Nanobody recognition of a cyclophilin-like domain

A surface that mixes aromatic rings, charged side chains and exposed loop backbone poses a difficult chemical problem: a partner has to cover the nonpolar parts while compensating the polar groups for the water they lose. The target here, a cyclophilin-like domain-containing protein, presented such a site to a series of nanobody (VHH) variants. None of these binders was made or assayed, and their structures and binding effects are all predictions.

Target sequence: MTINVYSNGNTIVFKLNESNASKELYAQLPLSIETENFGNNEKIFYPPIKLSIKNTPVANAKAGTLAYYAPWGDVVMFYKDFGSVRGLYELGSVVSGSENIKNIFGKIEIKKGKL

Starting nanobody: EVQLVESGGGLVQPGGSLRLSCAASGFTFSEALMSWVRQAPGKGLEWVATISSDSDYIDYVDSVQGRFTISRDNAKKSLYLQMNSLRAEDTAVYYCARTRSPDYDNPEFIDKRGQGTLVTVSS

In silico complex, binder last:
């Protein structure tokens, strides 16, 4: 499963793992949604339906990791290394456009990618 | 003004139960990540449990897992801690806390907490 994130003329592609949380995110696509900055290493958005973390691996987040922070219910796109905290689960990682994650702002479009 | 008021503490024998309550005001309780933390005599703060705004995410420190149950009632702006199978090591002042950090298990990142309620577990 891949997803395409379109932001300000750039496309970022993430490969999703086979977790329940990743399947639930994929099932909500397409999305048009606002992003937020968090700290100096994250771009986040809140999917309209919170994800189940069943069978979802804990994250050890690096630049390019796609994660889910279950306590807040936000999807996180990391552009710098972070590591692990309780409640942070891995959804996947960037396969294209990693250099553009830090430049995401405002409303983005998220669509199912090609296999 | 943010206020958190804990109650329900007391003296209990080992193996006993207590239910702590926390009344919240001055913020949108239904949107907040809420925690219980505790401080044993002469010790620092220890994180105990955290519950998400809609109760779909709950986590506990290992030493209380299976004995304590965190819950909330958003309509009553109340947070609860059901404590079963109490041990002498659970003796502490218990605090209701609002947490706004991803490190919810690190008490240094507590946004606000109340005055606390004392739980003493003794023979």
């Amino acid at each position: 499963m891949t997803i395409n994130v379109y932001s300000n003329g750039n496309t970022i592609v993430f490969k999703l793992n086979e977790s329940n949380a990743s399947k639930e995110l994929y099932a909500q696509l397409p999305l048009s949604i606002e992003t937020e900055n968090f700290g100096n290493n994250e771009k986040i958005f809140y999917p309209p339906i919170k994800l189940s973390i069943k069978n979802t691996p804990v994250a050890n987040a690096k630049a390019g990791t796609l994660a889910y922070y279950a306590p807040w219910g936000d999807v996180v796109m990391f552009y710098k290394d972070f590591g692990s905290v309780r409640g942070l689960y891995e959804l996947g990682s960037v396969v294209s456009g990693s250099e553009n994650i830090k430049n995401i702002f405002g409303k983005i479009e998220i669509k199912k990618g090609k296999l | 003004e943010v206020q958190l008021v804990e109650s329900g503490g007391g003296l209990v024998q080992p193996g006993g139960s207590l239910r702590l309550s926390c009344a919240a005001s001055g913020f949108t309780f239904s949107e907040a990540l809420m925690s219980w933390v505790r401080q044993a005599p002469g010790k620092g703060l220890e994180w105990v449990a955290t519950i998400s705004s809609d109760s779909d995410y709950i986590d506990y420190v290992d030493s209380v897992q299976g004995r304590f149950t965190i819950s909330r009632d958003n309509a009553k702006k109340s947070l609860y801690l059901q404590m079963n199978s109490l041990r002498a090591e659970d003796t502490a002042v218990y605090y209701c806390a609002r947490t706004r950090s991803p490190d919810y298990d690190n008490p240094e990142f507590i946004d606000k907490r109340g005055q606390g309620t004392l739980v003493t577990v003794s023979s």

Residues are numbered sequentially along each chain, not by an antibody scheme. Each step introduced one mutation into the working design, the best nanobody up to that point, in one of its binding loops (CDR1, CDR2 or CDR3). Mutations were carried forward only where stated.

1. Pro102 to Leu changed a CDR3 residue that lay against the target's Phe38, Tyr69 and Trp72 and hydrogen-bonded to Tyr69 through its backbone. Computed binding stayed about level, and proline remained. Leucine kept the hydrogen bond but lost the aromatic contacts, while the binder's Tyr57 parted from target Ile53. Proline's packing may therefore have contributed little.

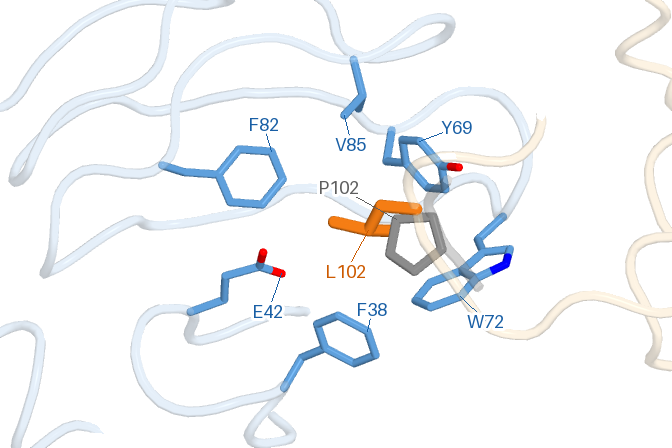
Pro102 to Leu, with the old side chain in gray, the new one in orange, and target residues including Phe38, Tyr69 and Trp72 in blue. Throughout, dashed lines are the polar contacts of just the one model drawn; the description keeps to bonds found in a majority of the models.

2. Asp54 to Arg reversed the charge of a CDR2 residue that formed a salt bridge with target Lys50. Computed binding went down. The variant could not be placed reliably on the target, plausibly because an attraction to the lysine had become a repulsion.

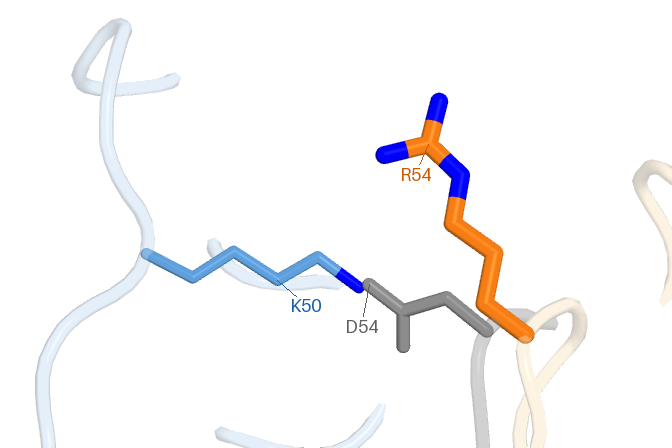
Asp54 to Arg beside target Lys50.

3. In CDR3, Tyr104 to Glu replaced a ring resting on the target's Pro71 and Arg86. Predicted binding fell, and no dependable binding geometry emerged. Although glutamate can pair with arginine, its charge apparently could not substitute for the broad surface of tyrosine.

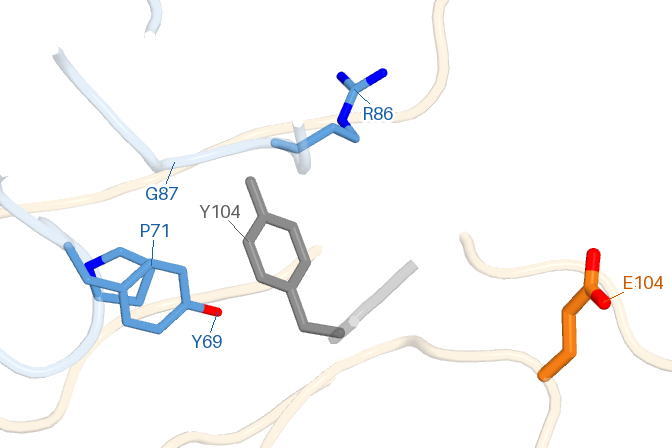
Tyr104 to Glu, laid onto the earlier design's pose, near target Pro71 and Arg86.

4. Leu33 to Asp altered the CDR1 side chain that touched target Pro71. The mutation lowered computed binding and left the arrangement of the complex uncertain. A carboxylate beside a nonpolar proline ring would probably shed water without gaining a partner.

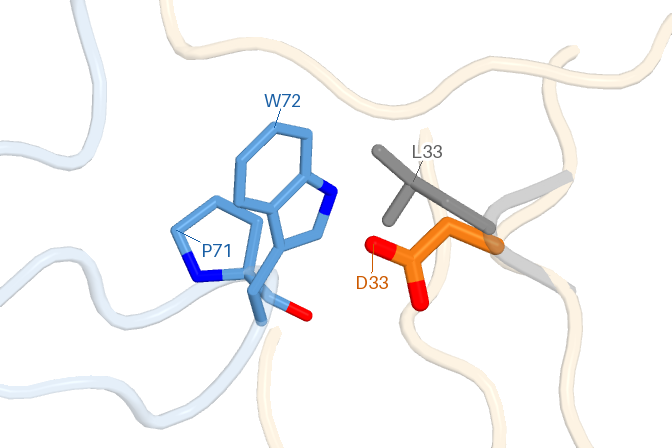
Leu33 to Asp, superimposed on the earlier pose, with target Pro71 and Trp72.

5. Leu33 to Phe offered an aromatic ring at the same contact with target Pro71. Computed binding again declined, with no well-defined complex. Hydrophobicity alone seemed insufficient, suggesting that leucine's size and shape also mattered.

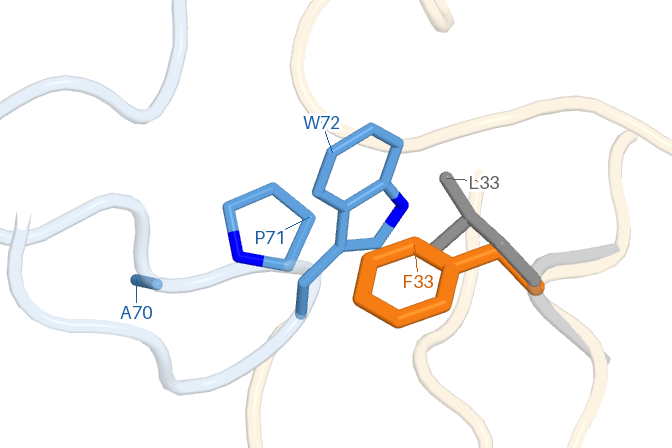
Leu33 to Phe, overlaid on the earlier pose, with target Ala70, Pro71 and Trp72.

6. Tyr104 to Pro exchanged the side chain lying on target Pro71 and Arg86 for a small ring tied to the backbone. Modelled binding went down, and the new contacts could not be assigned. Proline's short reach, or its restriction of the CDR3 backbone, may have been responsible.

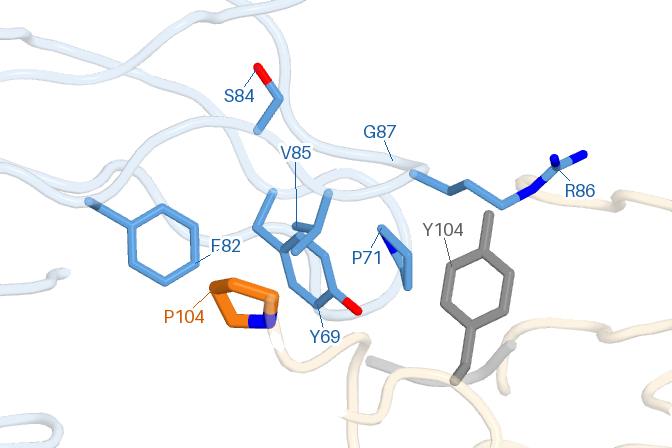
Tyr104 to Pro, laid onto the earlier pose, near target Tyr69, Pro71 and Arg86.

7. Asp59 to Tyr replaced the CDR2 carboxylate that formed a salt bridge with target Arg86. The result was a drop in computed binding, without a trustworthy orientation. Tyrosine can stack against arginine, but this position appeared to prefer an opposite charge.

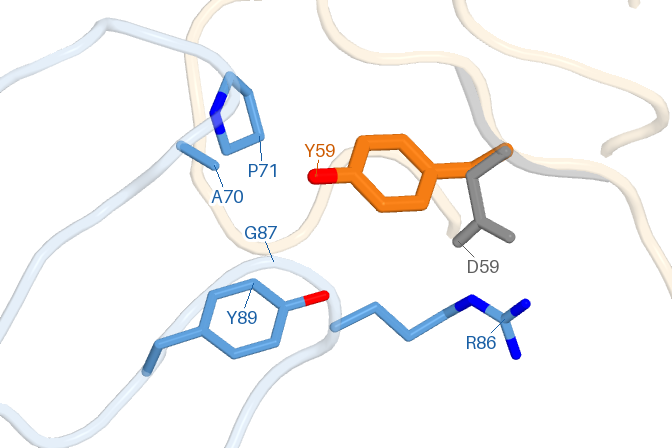
Asp59 to Tyr, superimposed on the earlier pose, near target Arg86, Gly87 and Tyr89.

8. Ser101 to Val changed a CDR3 residue that only grazed the target's Tyr69 and Trp72. Computed binding decreased, and the variant had no reliable placement. Such light contacts did not explain the loss, although a branched side chain might have disturbed the loop's shape.

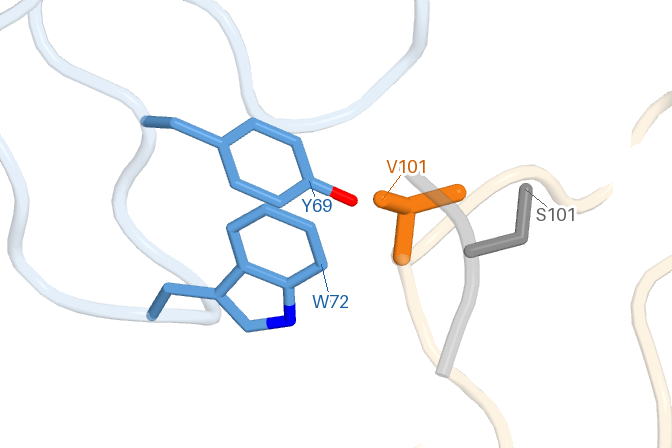
Ser101 to Val, overlaid on the earlier pose, with target Tyr69 and Trp72.

9. Asp105 to Ser shortened and neutralized a CDR3 side chain that leaned on target Arg86 without forming a salt bridge. Computed binding went up, and Ser105 entered the working design. Serine merely brushed Arg86, while the binder's Asp103 gained contact with target Val85. The benefit may have been indirect, arising from a small adjustment of the loop.

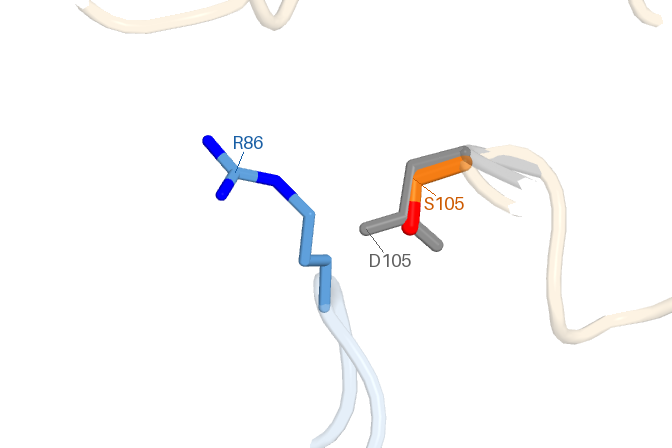
Asp105 to Ser beside target Arg86.

10. Ser52 to Asn lengthened a CDR2 residue that scarcely reached target Pro71. Predicted binding rose sharply, and the mutation was kept. Asparagine lay against Pro71 and hydrogen-bonded to its backbone, while the binder's Ser105 settled against target Arg86. Proline's backbone can accept a hydrogen bond at its carbonyl, and the amide probably had the reach to donate one.

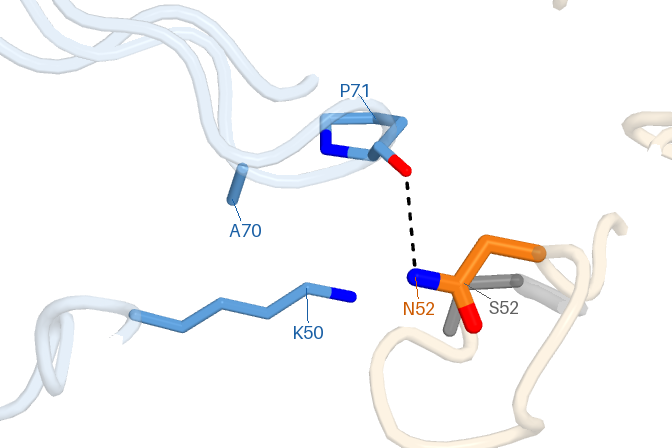
Ser52 to Asn with target Lys50, Ala70 and Pro71.

11. Tyr104 to Pro, now alongside Asn52 and Ser105, again replaced the ring covering target Pro71 and Arg86. Computed binding fell steeply, and no convincing complex was obtained. The hydrogen bond from CDR2 had evidently not made this tyrosine dispensable.

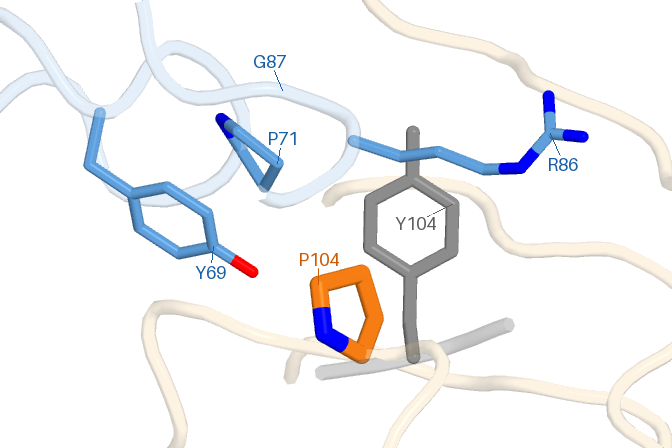
Tyr104 to Pro with target Tyr69, Pro71, Arg86 and Gly87.

12. Tyr104 to Arg put a long, cationic side chain where tyrosine met target Pro71 and Arg86. A large fall in computed binding followed, with the geometry unresolved. Repulsion from Arg86 may have contributed, but loss of the aromatic ring was the explanation that fitted glutamate, proline and arginine alike.

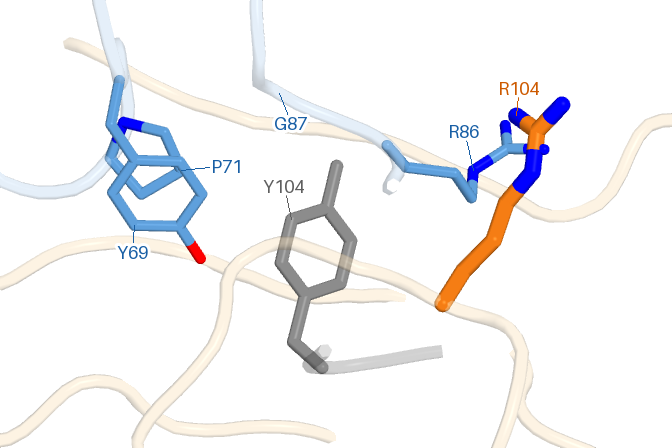
Tyr104 to Arg, laid onto the earlier pose, near target Pro71 and Arg86.

13. Asn52 to Thr replaced the amide that touched target Pro71 and bonded to its backbone. Computed binding went far down. No placement was reliable, but threonine's hydroxyl, like serine's, presumably sat too near its own backbone to reach the target carbonyl.

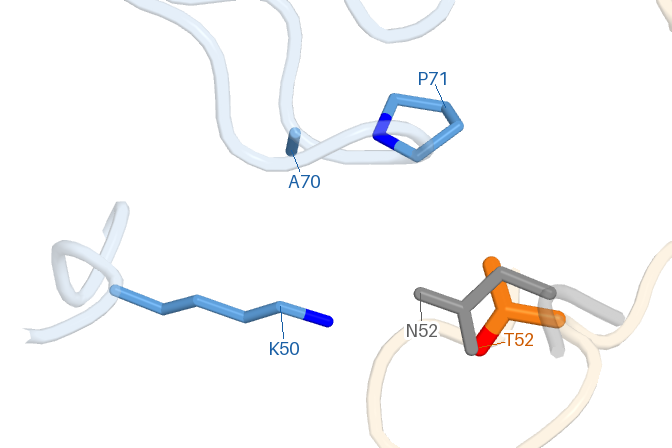
Asn52 to Thr with target Lys50, Ala70 and Pro71.

14. Asp103 to Phe substituted an aromatic ring for the CDR3 carboxylate resting against target Val85. Predicted binding was essentially unchanged, so aspartate stayed. Phenylalanine retained that contact and also reached target Phe82. The added nonpolar contact brought no evident benefit, for reasons the structure did not make clear.

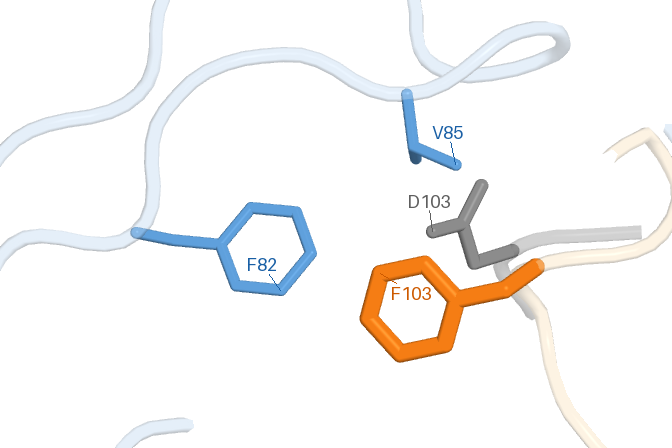
Asp103 to Phe beside target Phe82 and Val85.

15. Pro102 to Arg introduced a positive charge where proline touched target Phe38, Tyr69 and Trp72 and made its backbone hydrogen bond to Tyr69. Computed binding rose, and Arg102 joined the working design. Arginine preserved those interactions, added packing against target Glu42 and Phe82, and formed salt bridges with Glu42 and Asp74 on the target's strands. The binder's Ser105 lost its packing against target Arg86. Unlike leucine, arginine could extend past the aromatic rings to the acidic groups, which probably accounted for the gain.

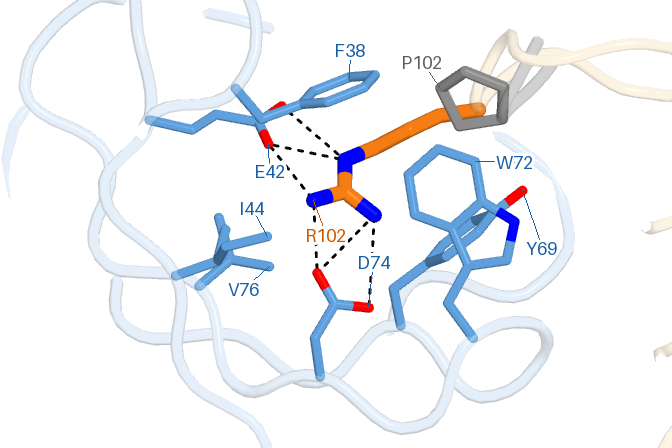
Pro102 to Arg among target Phe38, Glu42, Tyr69, Trp72 and Asp74.

16. Arg100 to Tyr changed a CDR3 residue in glancing contact with target Phe38 and Trp72. Computed binding held steady, and arginine was retained. Tyrosine engaged those rings just as lightly, while the binder's Leu33 lost contact with target Pro71. Position 100 seemed to lie at the margin of the interface.

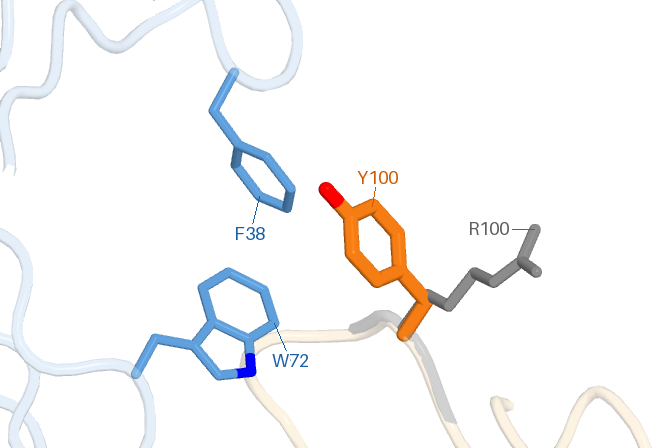
Arg100 to Tyr with target Phe38 and Trp72.

17. Asn52 to Thr was repeated with Arg102 present, again replacing the side chain that touched and hydrogen-bonded to target Pro71. Modelled binding dropped heavily. This time the complex was interpretable: threonine still touched Pro71, but the hydrogen bond was gone. The binder's Tyr57 gained contact with target Ile53, whereas its Leu33 and Arg102 lost packing against target Pro71 and Glu42, respectively. This supported the inference that asparagine's value lay largely in its hydrogen bond.

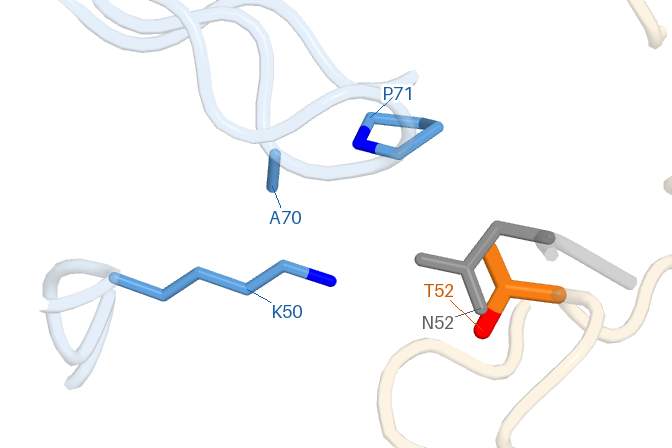
Asn52 to Thr near target Lys50, Ala70 and Pro71.

18. Arg100 to Phe placed a nonpolar ring where arginine skimmed target Phe38 and Trp72. There was no appreciable change in computed binding, and the working design stood. Like tyrosine, phenylalanine hardly met those residues, and the contact between binder Leu33 and target Pro71 lapsed. Neither ring appeared close enough to stack on the target.

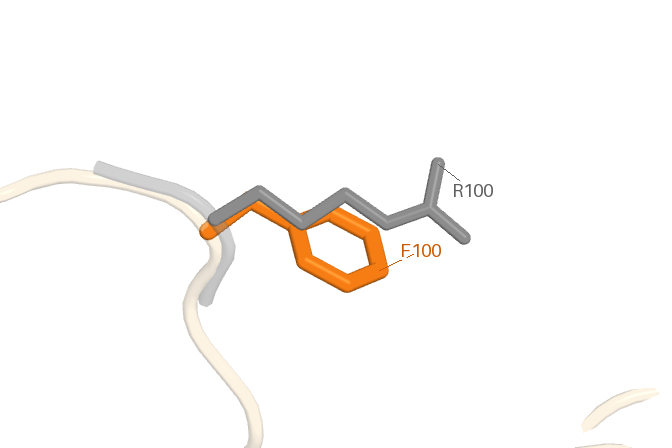
Arg100 to Phe, with no target residue close enough to be drawn.

19. Tyr57 to Met replaced a CDR2 residue that lay across target Ala70, Pro71 and Gly87 and hydrogen-bonded to the Gly87 backbone. Computed binding went down by a wide margin. Methionine maintained contact with Ala70 and Pro71 but lost both the packing and the bond at Gly87. Tyrosine probably suited this position because its rigid ring covered one target loop while directing a hydroxyl at another.

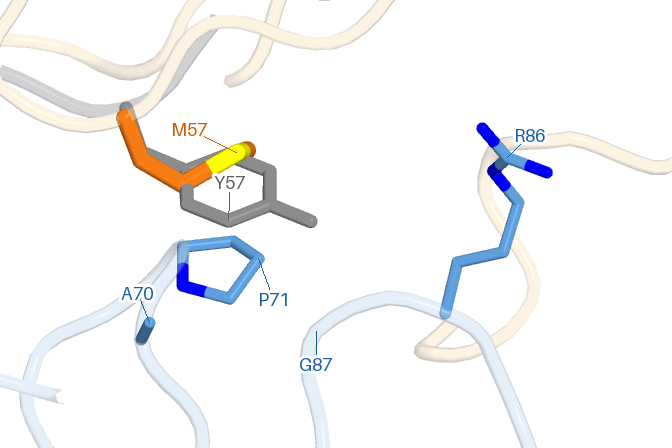
Tyr57 to Met with target Ala70, Pro71, Arg86 and Gly87.

The highest-ranked variant was the working design from step 15, which combined Asp105 to Ser, Ser52 to Asn and Pro102 to Arg. Its computed binding was far above that of the starting nanobody, and its interface was predicted with confidence.

Final nanobody: EVQLVESGGGLVQPGGSLRLSCAASGFTFSEALMSWVRQAPGKGLEWVATINSDSDYIDYVDSVQGRFTISRDNAKKSLYLQMNSLRAEDTAVYYCARTRSRDYSNPEFIDKRGQGTLVTVSS

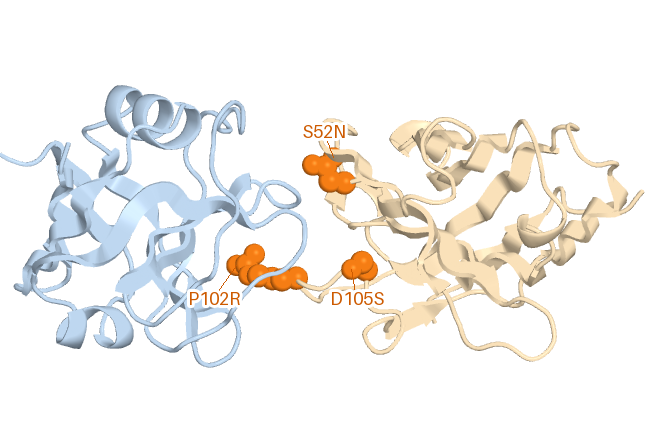
The whole final complex, with the target in pale blue, the binder in pale orange, and binder side chains Asn52, Arg102 and Ser105 as orange spheres.

Taken together, the predictions favored a binder that surrounded target Pro71 and hydrogen-bonded to the loop backbone there and nearby. On the binder, this meant an asparagine amide at position 52 for the backbone of target Pro71, a tyrosine at 57 for that of target Gly87, an aromatic ring at 104 across target Pro71 and Arg86, and a moderately sized aliphatic side chain at 33. They also favored locally matched charges: aspartates at 54 and 59 opposite target Lys50 and Arg86, and arginine at 102 reaching target Glu42 and Asp74. The binder's Asp56 also paired with target Lys50, and its framework Trp47 lay against target Arg86, but neither was varied.

Elsewhere in CDR3, the predictions preferred serine to valine at 101 and to aspartate at 105, while aromatic rings at 100 or 103 offered no advantage. The changes to avoid, by the same predictions, were those that removed a hydrogen bond to the target backbone, broke a salt bridge, took the ring from position 104, or put an acid or a bulky ring at position 33.